# Nanobody variants against PTS sugar transporter subunit IIB

Target, PTS sugar transporter subunit IIB from Bacillaceae: MNILLCCAAGMSTSLLVTKMEASAKEQGLECKIWAVSAEQVKNNIDDASVLLLGPQVRYLLPQMKKLGEEKNVSVDSINPVHYGMCNGAEVLKTAISLAKQ

Starting nanobody, numbered sequentially along the chain: QVQLQESGGGLVQPGGSLTLSCAASGYTERAYNSGWFRQAPGKENEGVAAIEVIGGITTYADSVKGRFTISRDNAKDTVYLRMNSLKPEDTAIYYCASLRINLVTKEFTTYWGQGTQVTVSS

All structures and binding effects here, however plausible, are computed predictions rather than measurements.

## 1. F108→R

Relative to the parent (the best design so far, here the starting nanobody), would F108→R be expected to raise or lower binding?

Prediction: Lower it sharply, most likely. In the parent, F108 of CDR3 rests against target M11 and L15, and its backbone hydrogen-bonds to target K19. The variant has no reliable modelled pose. Arginine probably suits this site poorly, bringing positive charge to a nonpolar patch beside a lysine.

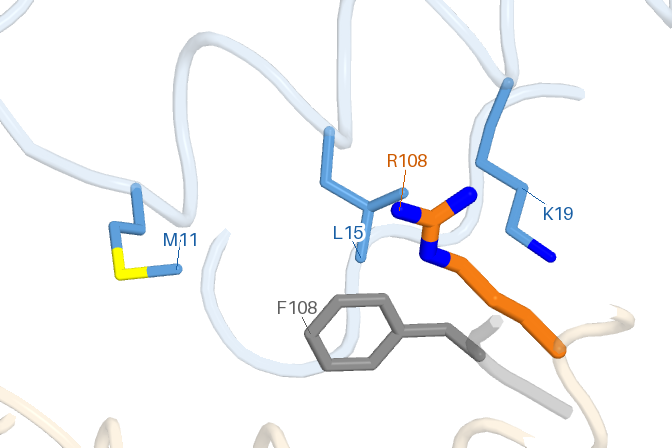
F108→R near target M11, L15 and K19, with the old side chain gray, the new one orange and target residues blue. Each close-up shows one of several predicted models, with close polar atoms joined by dashes; the description keeps to bonds found in a majority of the models.

## 2. Y32→I/S98→G

Is Y32→I/S98→G expected to enhance or reduce affinity?

Prediction: It is expected to reduce it. Y32 in CDR1 lies against target M11, while S98 in CDR3 only grazes target M85. The variant cannot be placed with confidence. Losing the ring or loosening CDR3 with glycine could each be responsible.

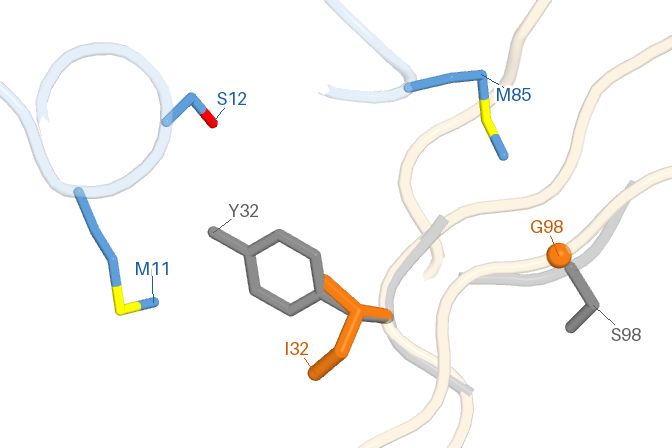
Y32→I/S98→G laid onto the parent's pose, with target M11, S12 and M85.

## 3. N33→H

What does N33→H do to the modelled strength of the complex?

Prediction: Nothing notable. N33 in CDR1 hydrogen-bonds to the backbone of target G84, whereas histidine leans on target M85. Binder A50 also loses contact with target V81. The new packing may roughly offset what is lost, and the parent is kept.

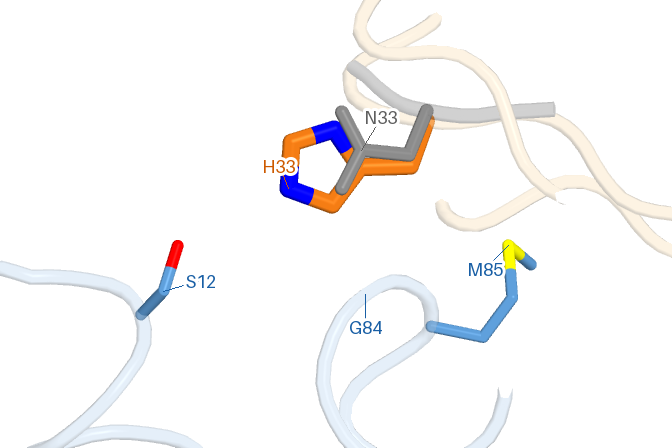
N33→H beside target S12, G84 and M85.

## 4. G35→N/S98→H

Does G35→N/S98→H give a stronger predicted binder, a weaker one, or no change?

Prediction: A much weaker binder. G35 in CDR1 and S98 in CDR3 both sit at the edge of target M85, and no dependable pose emerges once they are enlarged. Crowding is plausible, though it cannot be assigned to either replacement.

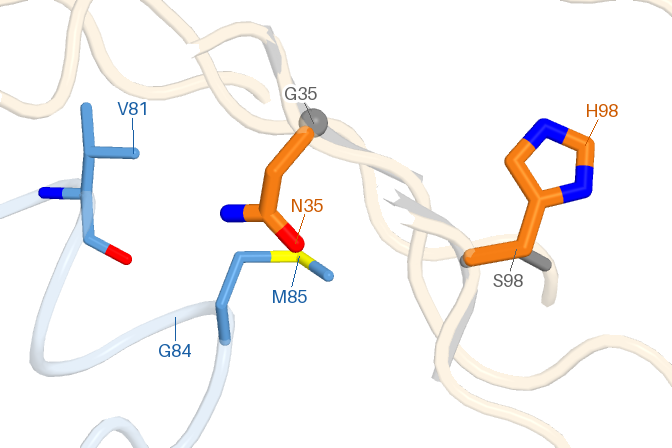
G35→N/S98→H laid onto the parent's pose, with target V81, G84 and M85.

## 5. F108→Y

Would one anticipate the F108→Y variant to bind less well than the parent?

Prediction: No, comparable binding is anticipated. Tyrosine keeps the packing on target L15 and the backbone hydrogen bond to target K19. It gives up target M11, and binder A50 slips off target V81. Set beside the arginine result, this suggests that an uncharged ring suits position 108. The parent stays.

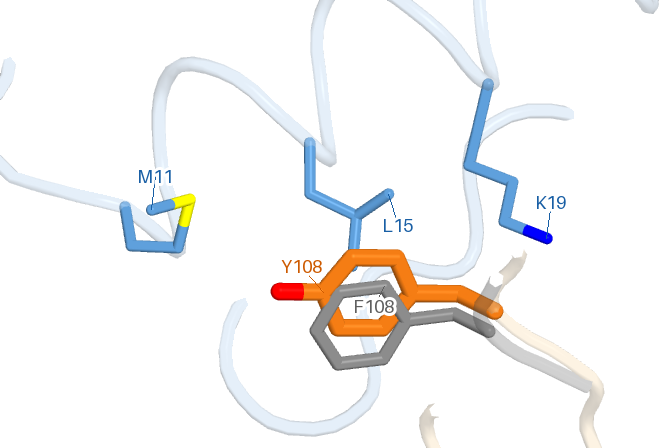
F108→Y beside target M11, L15 and K19.

## 6. N33→D/T59→I

Would N33→D/T59→I be expected to raise or lower binding?

Prediction: Lower it, most likely. The parent's N33 bonds to the backbone of target G84, and T59 in CDR2 touches target P80. The variant's placement is uncertain. Aspartate lacks asparagine's hydrogen-bond donor, which may matter, but isoleucine could also contribute.

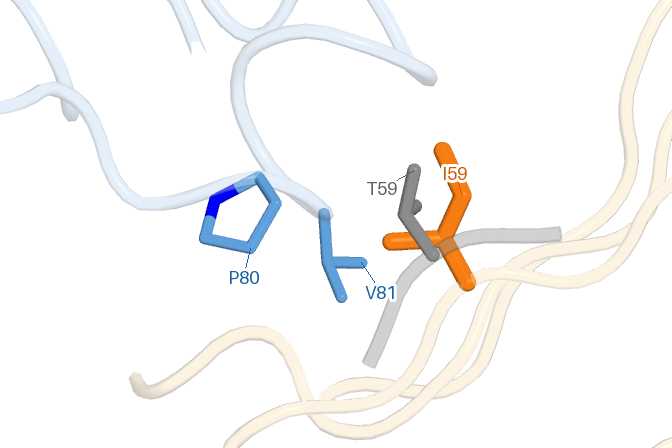
T59→I beside target P80 and V81.

## 7. G35→D/F108→L

Is G35→D/F108→L expected to enhance or reduce affinity?

Prediction: It is expected to reduce it greatly. Aspartate puts a charge where G35 skims target M85, and leucine removes the ring that covers target M11 and L15. Either could explain the lack of a reliable pose, so leucine's own effect remains unknown.

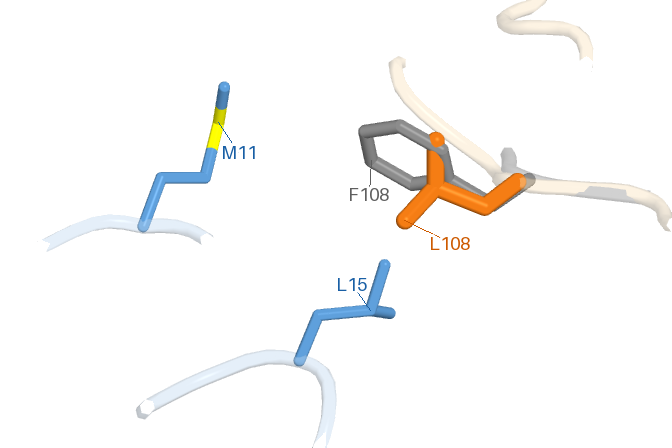
F108→L laid onto the parent's pose, with target M11 and L15.

## 8. Y32→V/I57→L

What does Y32→V/I57→L do to the modelled strength of the complex?

Prediction: Little either way. Valine only brushes target M11, where tyrosine packed, while L57 in CDR2 reaches target Q56, giving this position a steady contact it lacked.

Binder N33 and E52 gain hydrogen bonds to target S12, A50 shifts from target V81 to G84, and L99 leaves target M85. Binder E44 is also no longer near the like charge of target E90. These changes appear to balance, and neither replacement is carried forward.

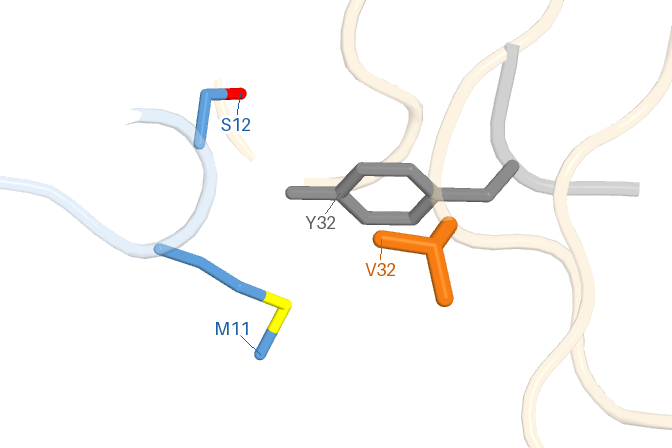
Y32→V beside target M11 and S12.

## 9. Y32→G

Does Y32→G give a stronger predicted binder, a weaker one, or no change?

Prediction: A weaker binder. Glycine removes the side chain that meets target M11, and the pose becomes uncertain. Since the valine variant holds up with little M11 contact, added flexibility in CDR1 may matter more than the lost packing.

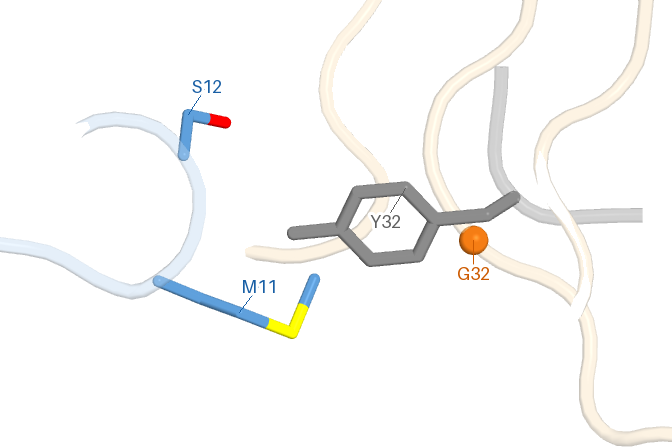
Y32→G beside target M11 and S12.

## 10. L99→T/F108→R

Would one anticipate the L99→T/F108→R variant to bind less well than the parent?

Prediction: Yes, far weaker binding is anticipated. L99 in CDR3 nestles against target L15, M85 and C86, next to the patch F108 covers. Both replacements make this surface more polar, and no trustworthy pose results. F108→R is very damaging alone, so threonine's share is unclear.

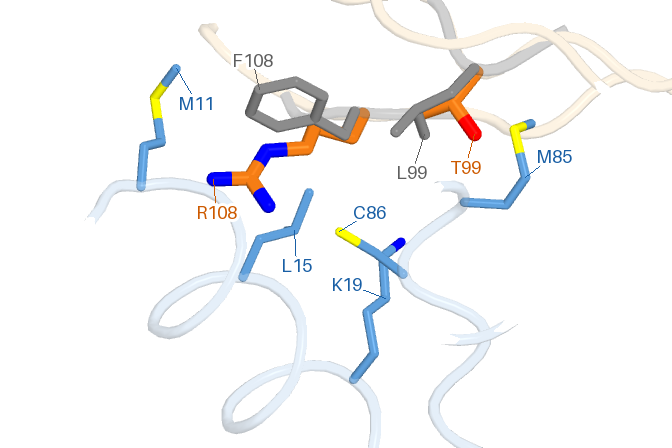
L99→T/F108→R laid onto the parent's pose, with target M11, L15, K19, M85 and C86.

## 11. S34→N

Would S34→N be expected to raise or lower binding?

Prediction: Neither; binding would likely stay about the same. Serine and asparagine at this CDR1 position both make only glancing contact with target M85, so the side chain probably contributes little. Binder A50 loses target V81 without apparent cost. The parent is kept.

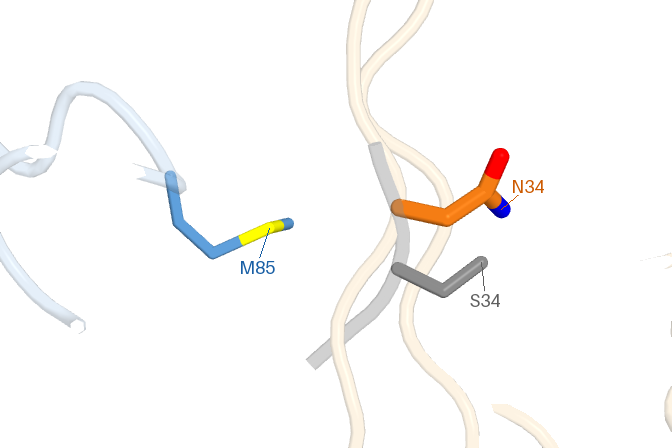
S34→N beside target M85.

## 12. Y32→N/G35→P

Is Y32→N/G35→P expected to enhance or reduce affinity?

Prediction: It is expected to reduce it severely. Asparagine replaces the ring on target M11, and proline constrains the backbone near target M85. The variant has no convincing pose. Every variant that replaces G35 fares very poorly, suggesting a need for glycine, although each carries a second replacement.

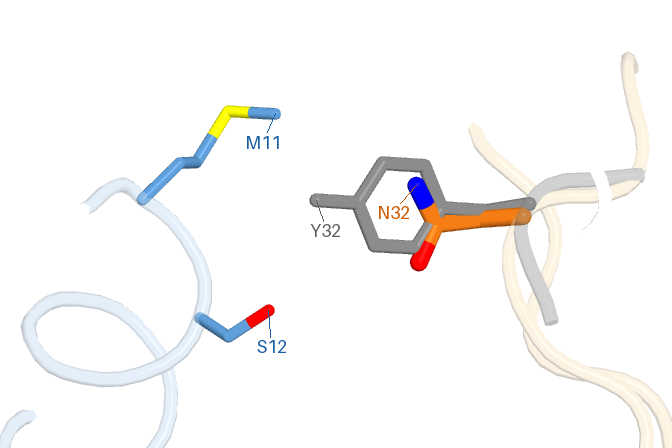
Y32→N laid onto the parent's pose, with target M11 and S12.

## 13. T59→W

What does T59→W do to the modelled strength of the complex?

Prediction: It strengthens it greatly. Threonine packs only on target P80. Tryptophan spreads across target P80, Y83 and G84 in a helix, and P55 in a neighbouring loop. A broad ring probably suits this site because prolines and tyrosine offer nonpolar faces, while glycine leaves room to approach.

Binder A50 moves from target V81 to G84, F108 lets go of target M11, and E44 no longer sits close to target E90. This variant becomes the parent.

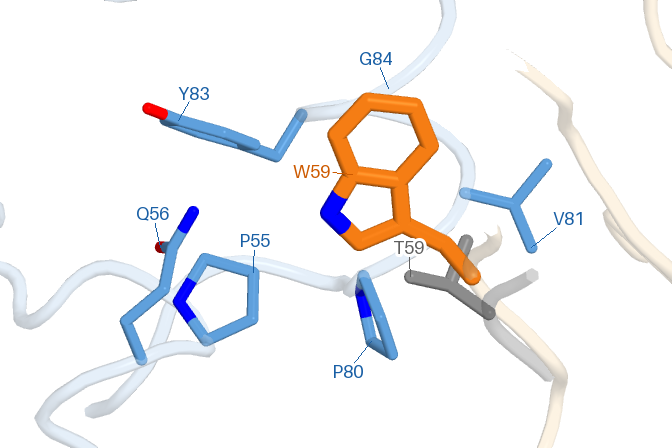
T59→W among target P55, Q56, P80, V81, Y83 and G84.

## 14. A97→M

Does A97→M give a stronger predicted binder than the new parent, a weaker one, or no change?

Prediction: A much weaker binder. A97, at the base of CDR3, lightly touches target M85. With methionine, no pose is dependable. The longer side chain is still nonpolar, so lack of room is a likely cause.

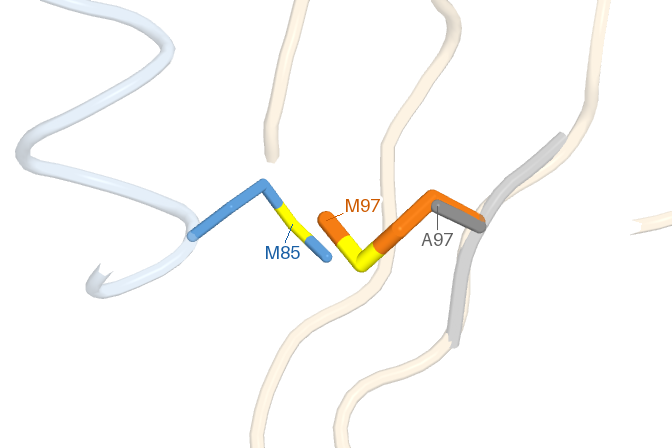
A97→M laid onto the parent's pose, with target M85.

## 15. A97→E

Would one anticipate the A97→E variant to bind less well than the parent?

Prediction: Yes, much weaker binding is anticipated. Glutamate brings bulk and charge to alanine's place beside target M85, and the pose is again unresolved. That both a charged and a nonpolar replacement fare so poorly points to size as the shared problem.

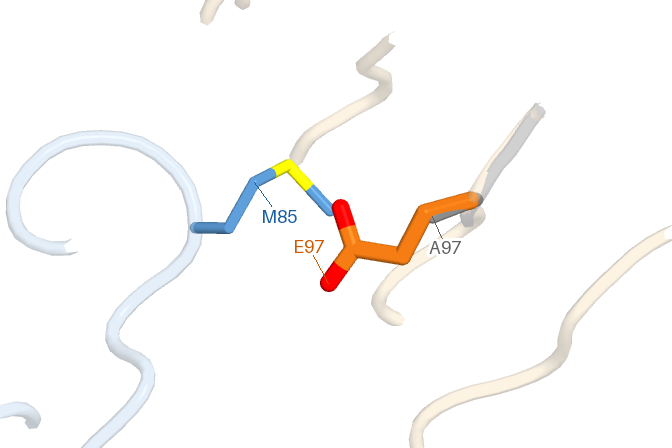
A97→E laid onto the parent's pose, with target M85.

## 16. A50→P

Would A50→P be expected to raise or lower binding?

Prediction: Lower it sharply, most likely. A50 in CDR2 fits against target G84 and M85, whereas the proline variant cannot be positioned reliably. Proline lacks a backbone NH and may distort the strand that holds this position against the target.

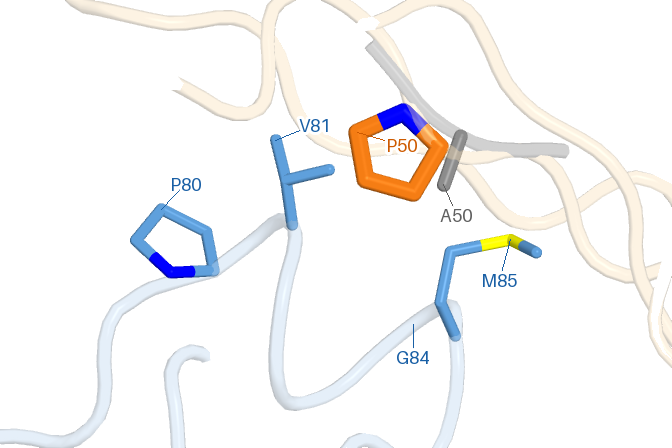
A50→P laid onto the parent's pose, with target P80, V81, G84 and M85.

## 17. Y32→R/W59→F

Is Y32→R/W59→F expected to enhance or reduce affinity?

Prediction: It is expected to enhance it. Phenylalanine keeps tryptophan's packing on target P55, P80, Y83 and G84. In this parent, Y32 only skims target M11, S12 and L15, and arginine just brushes M11. Binder E52 gains a hydrogen bond to target S12, which may help, but neither replacement can be credited alone. Both are carried into the new parent.

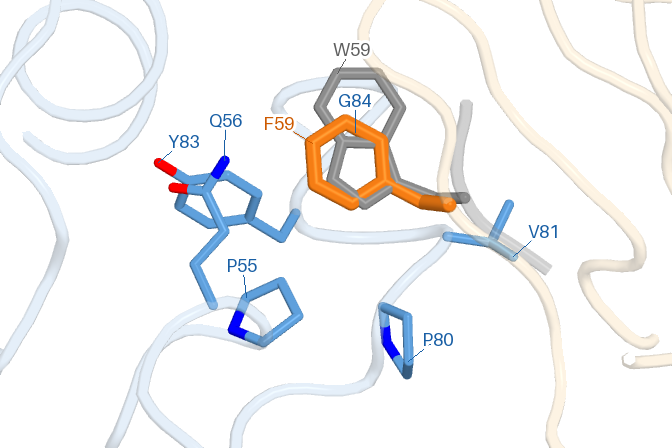
W59→F among target P55, Q56, P80, V81, Y83 and G84.

## 18. R32→K/F59→E

What does R32→K/F59→E do to the modelled strength of the complex?

Prediction: It weakens it greatly. Lysine keeps the positive charge and stays peripheral, grazing target M11 and S12. Glutamate retains target P55 and P80 but loses Y83 and G84. Trading the ring for a charge on this largely nonpolar patch is the likelier cause, though it is not tested alone.

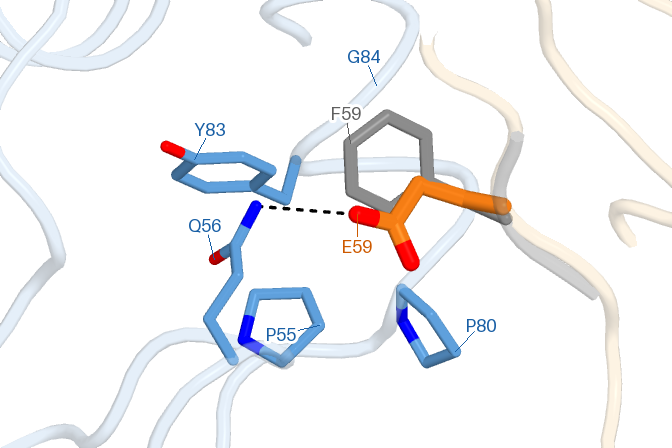
F59→E among target P55, Q56, P80, Y83 and G84.

## 19. I57→F/L99→E

Does I57→F/L99→E give a stronger predicted binder, a weaker one, or no change?

Prediction: A much weaker binder. In the parent, I57 hardly meets target Q56, while L99 packs against target M85 and C86. The variant yields no reliable pose. Burying glutamate's charge there is probably costly, although the bulkier F57 may also interfere.

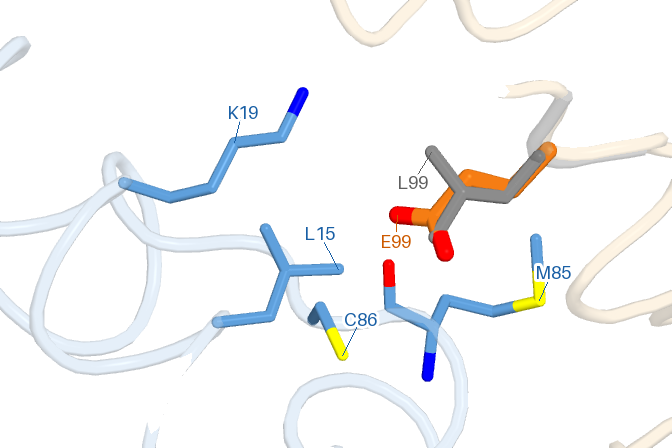
L99→E laid onto the parent's pose, with target L15, K19, M85 and C86.

## What this target wants from a binder

The best design is variant 17, which differs from the start by Y32→R/T59→F and is predicted to bind far better, with a confidently modelled interface.

Final nanobody: QVQLQESGGGLVQPGGSLTLSCAASGYTERARNSGWFRQAPGKENEGVAAIEVIGGITFYADSVKGRFTISRDNAKDTVYLRMNSLKPEDTAIYYCASLRINLVTKEFTTYWGQGTQVTVSS

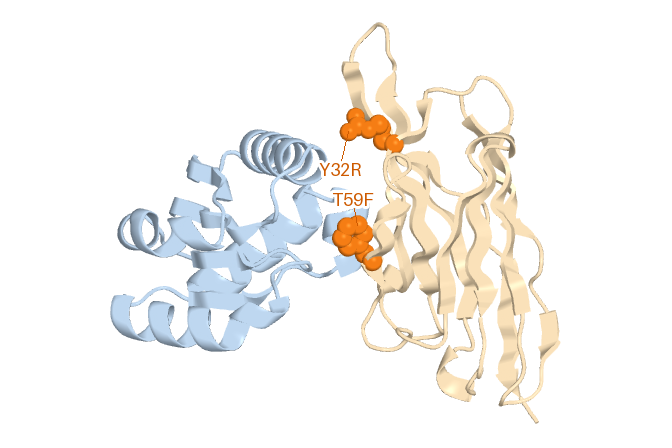
The final complex, with the target pale blue, the binder pale orange and side chains that differ from the start as orange spheres.

Above all, the predictions favor an aromatic ring at binder position 59, covering target P55, P80, Y83 and G84. Tryptophan and phenylalanine both make these contacts. They also favor nonpolar packing around target M85, supplied by binder F37, A50 and L99, and phenylalanine or tyrosine at 108 against target L15.

Polar contacts complete the modelled interface. Binder N33 hydrogen-bonds to the backbone of target G84, E52 hydrogen-bonds to target S12, and D62 forms a salt bridge with target R58. Of these binder residues, only N33 is varied, and histidine is tolerated there. Binder position 34 accepts asparagine, and 32 need not be aromatic, though glycine is disfavored.

The predictions argue against larger side chains at binder position 97, proline at 50 and arginine at 108. On the weaker evidence of paired replacements, they also favor keeping G35 and avoiding charge at 59 and 99.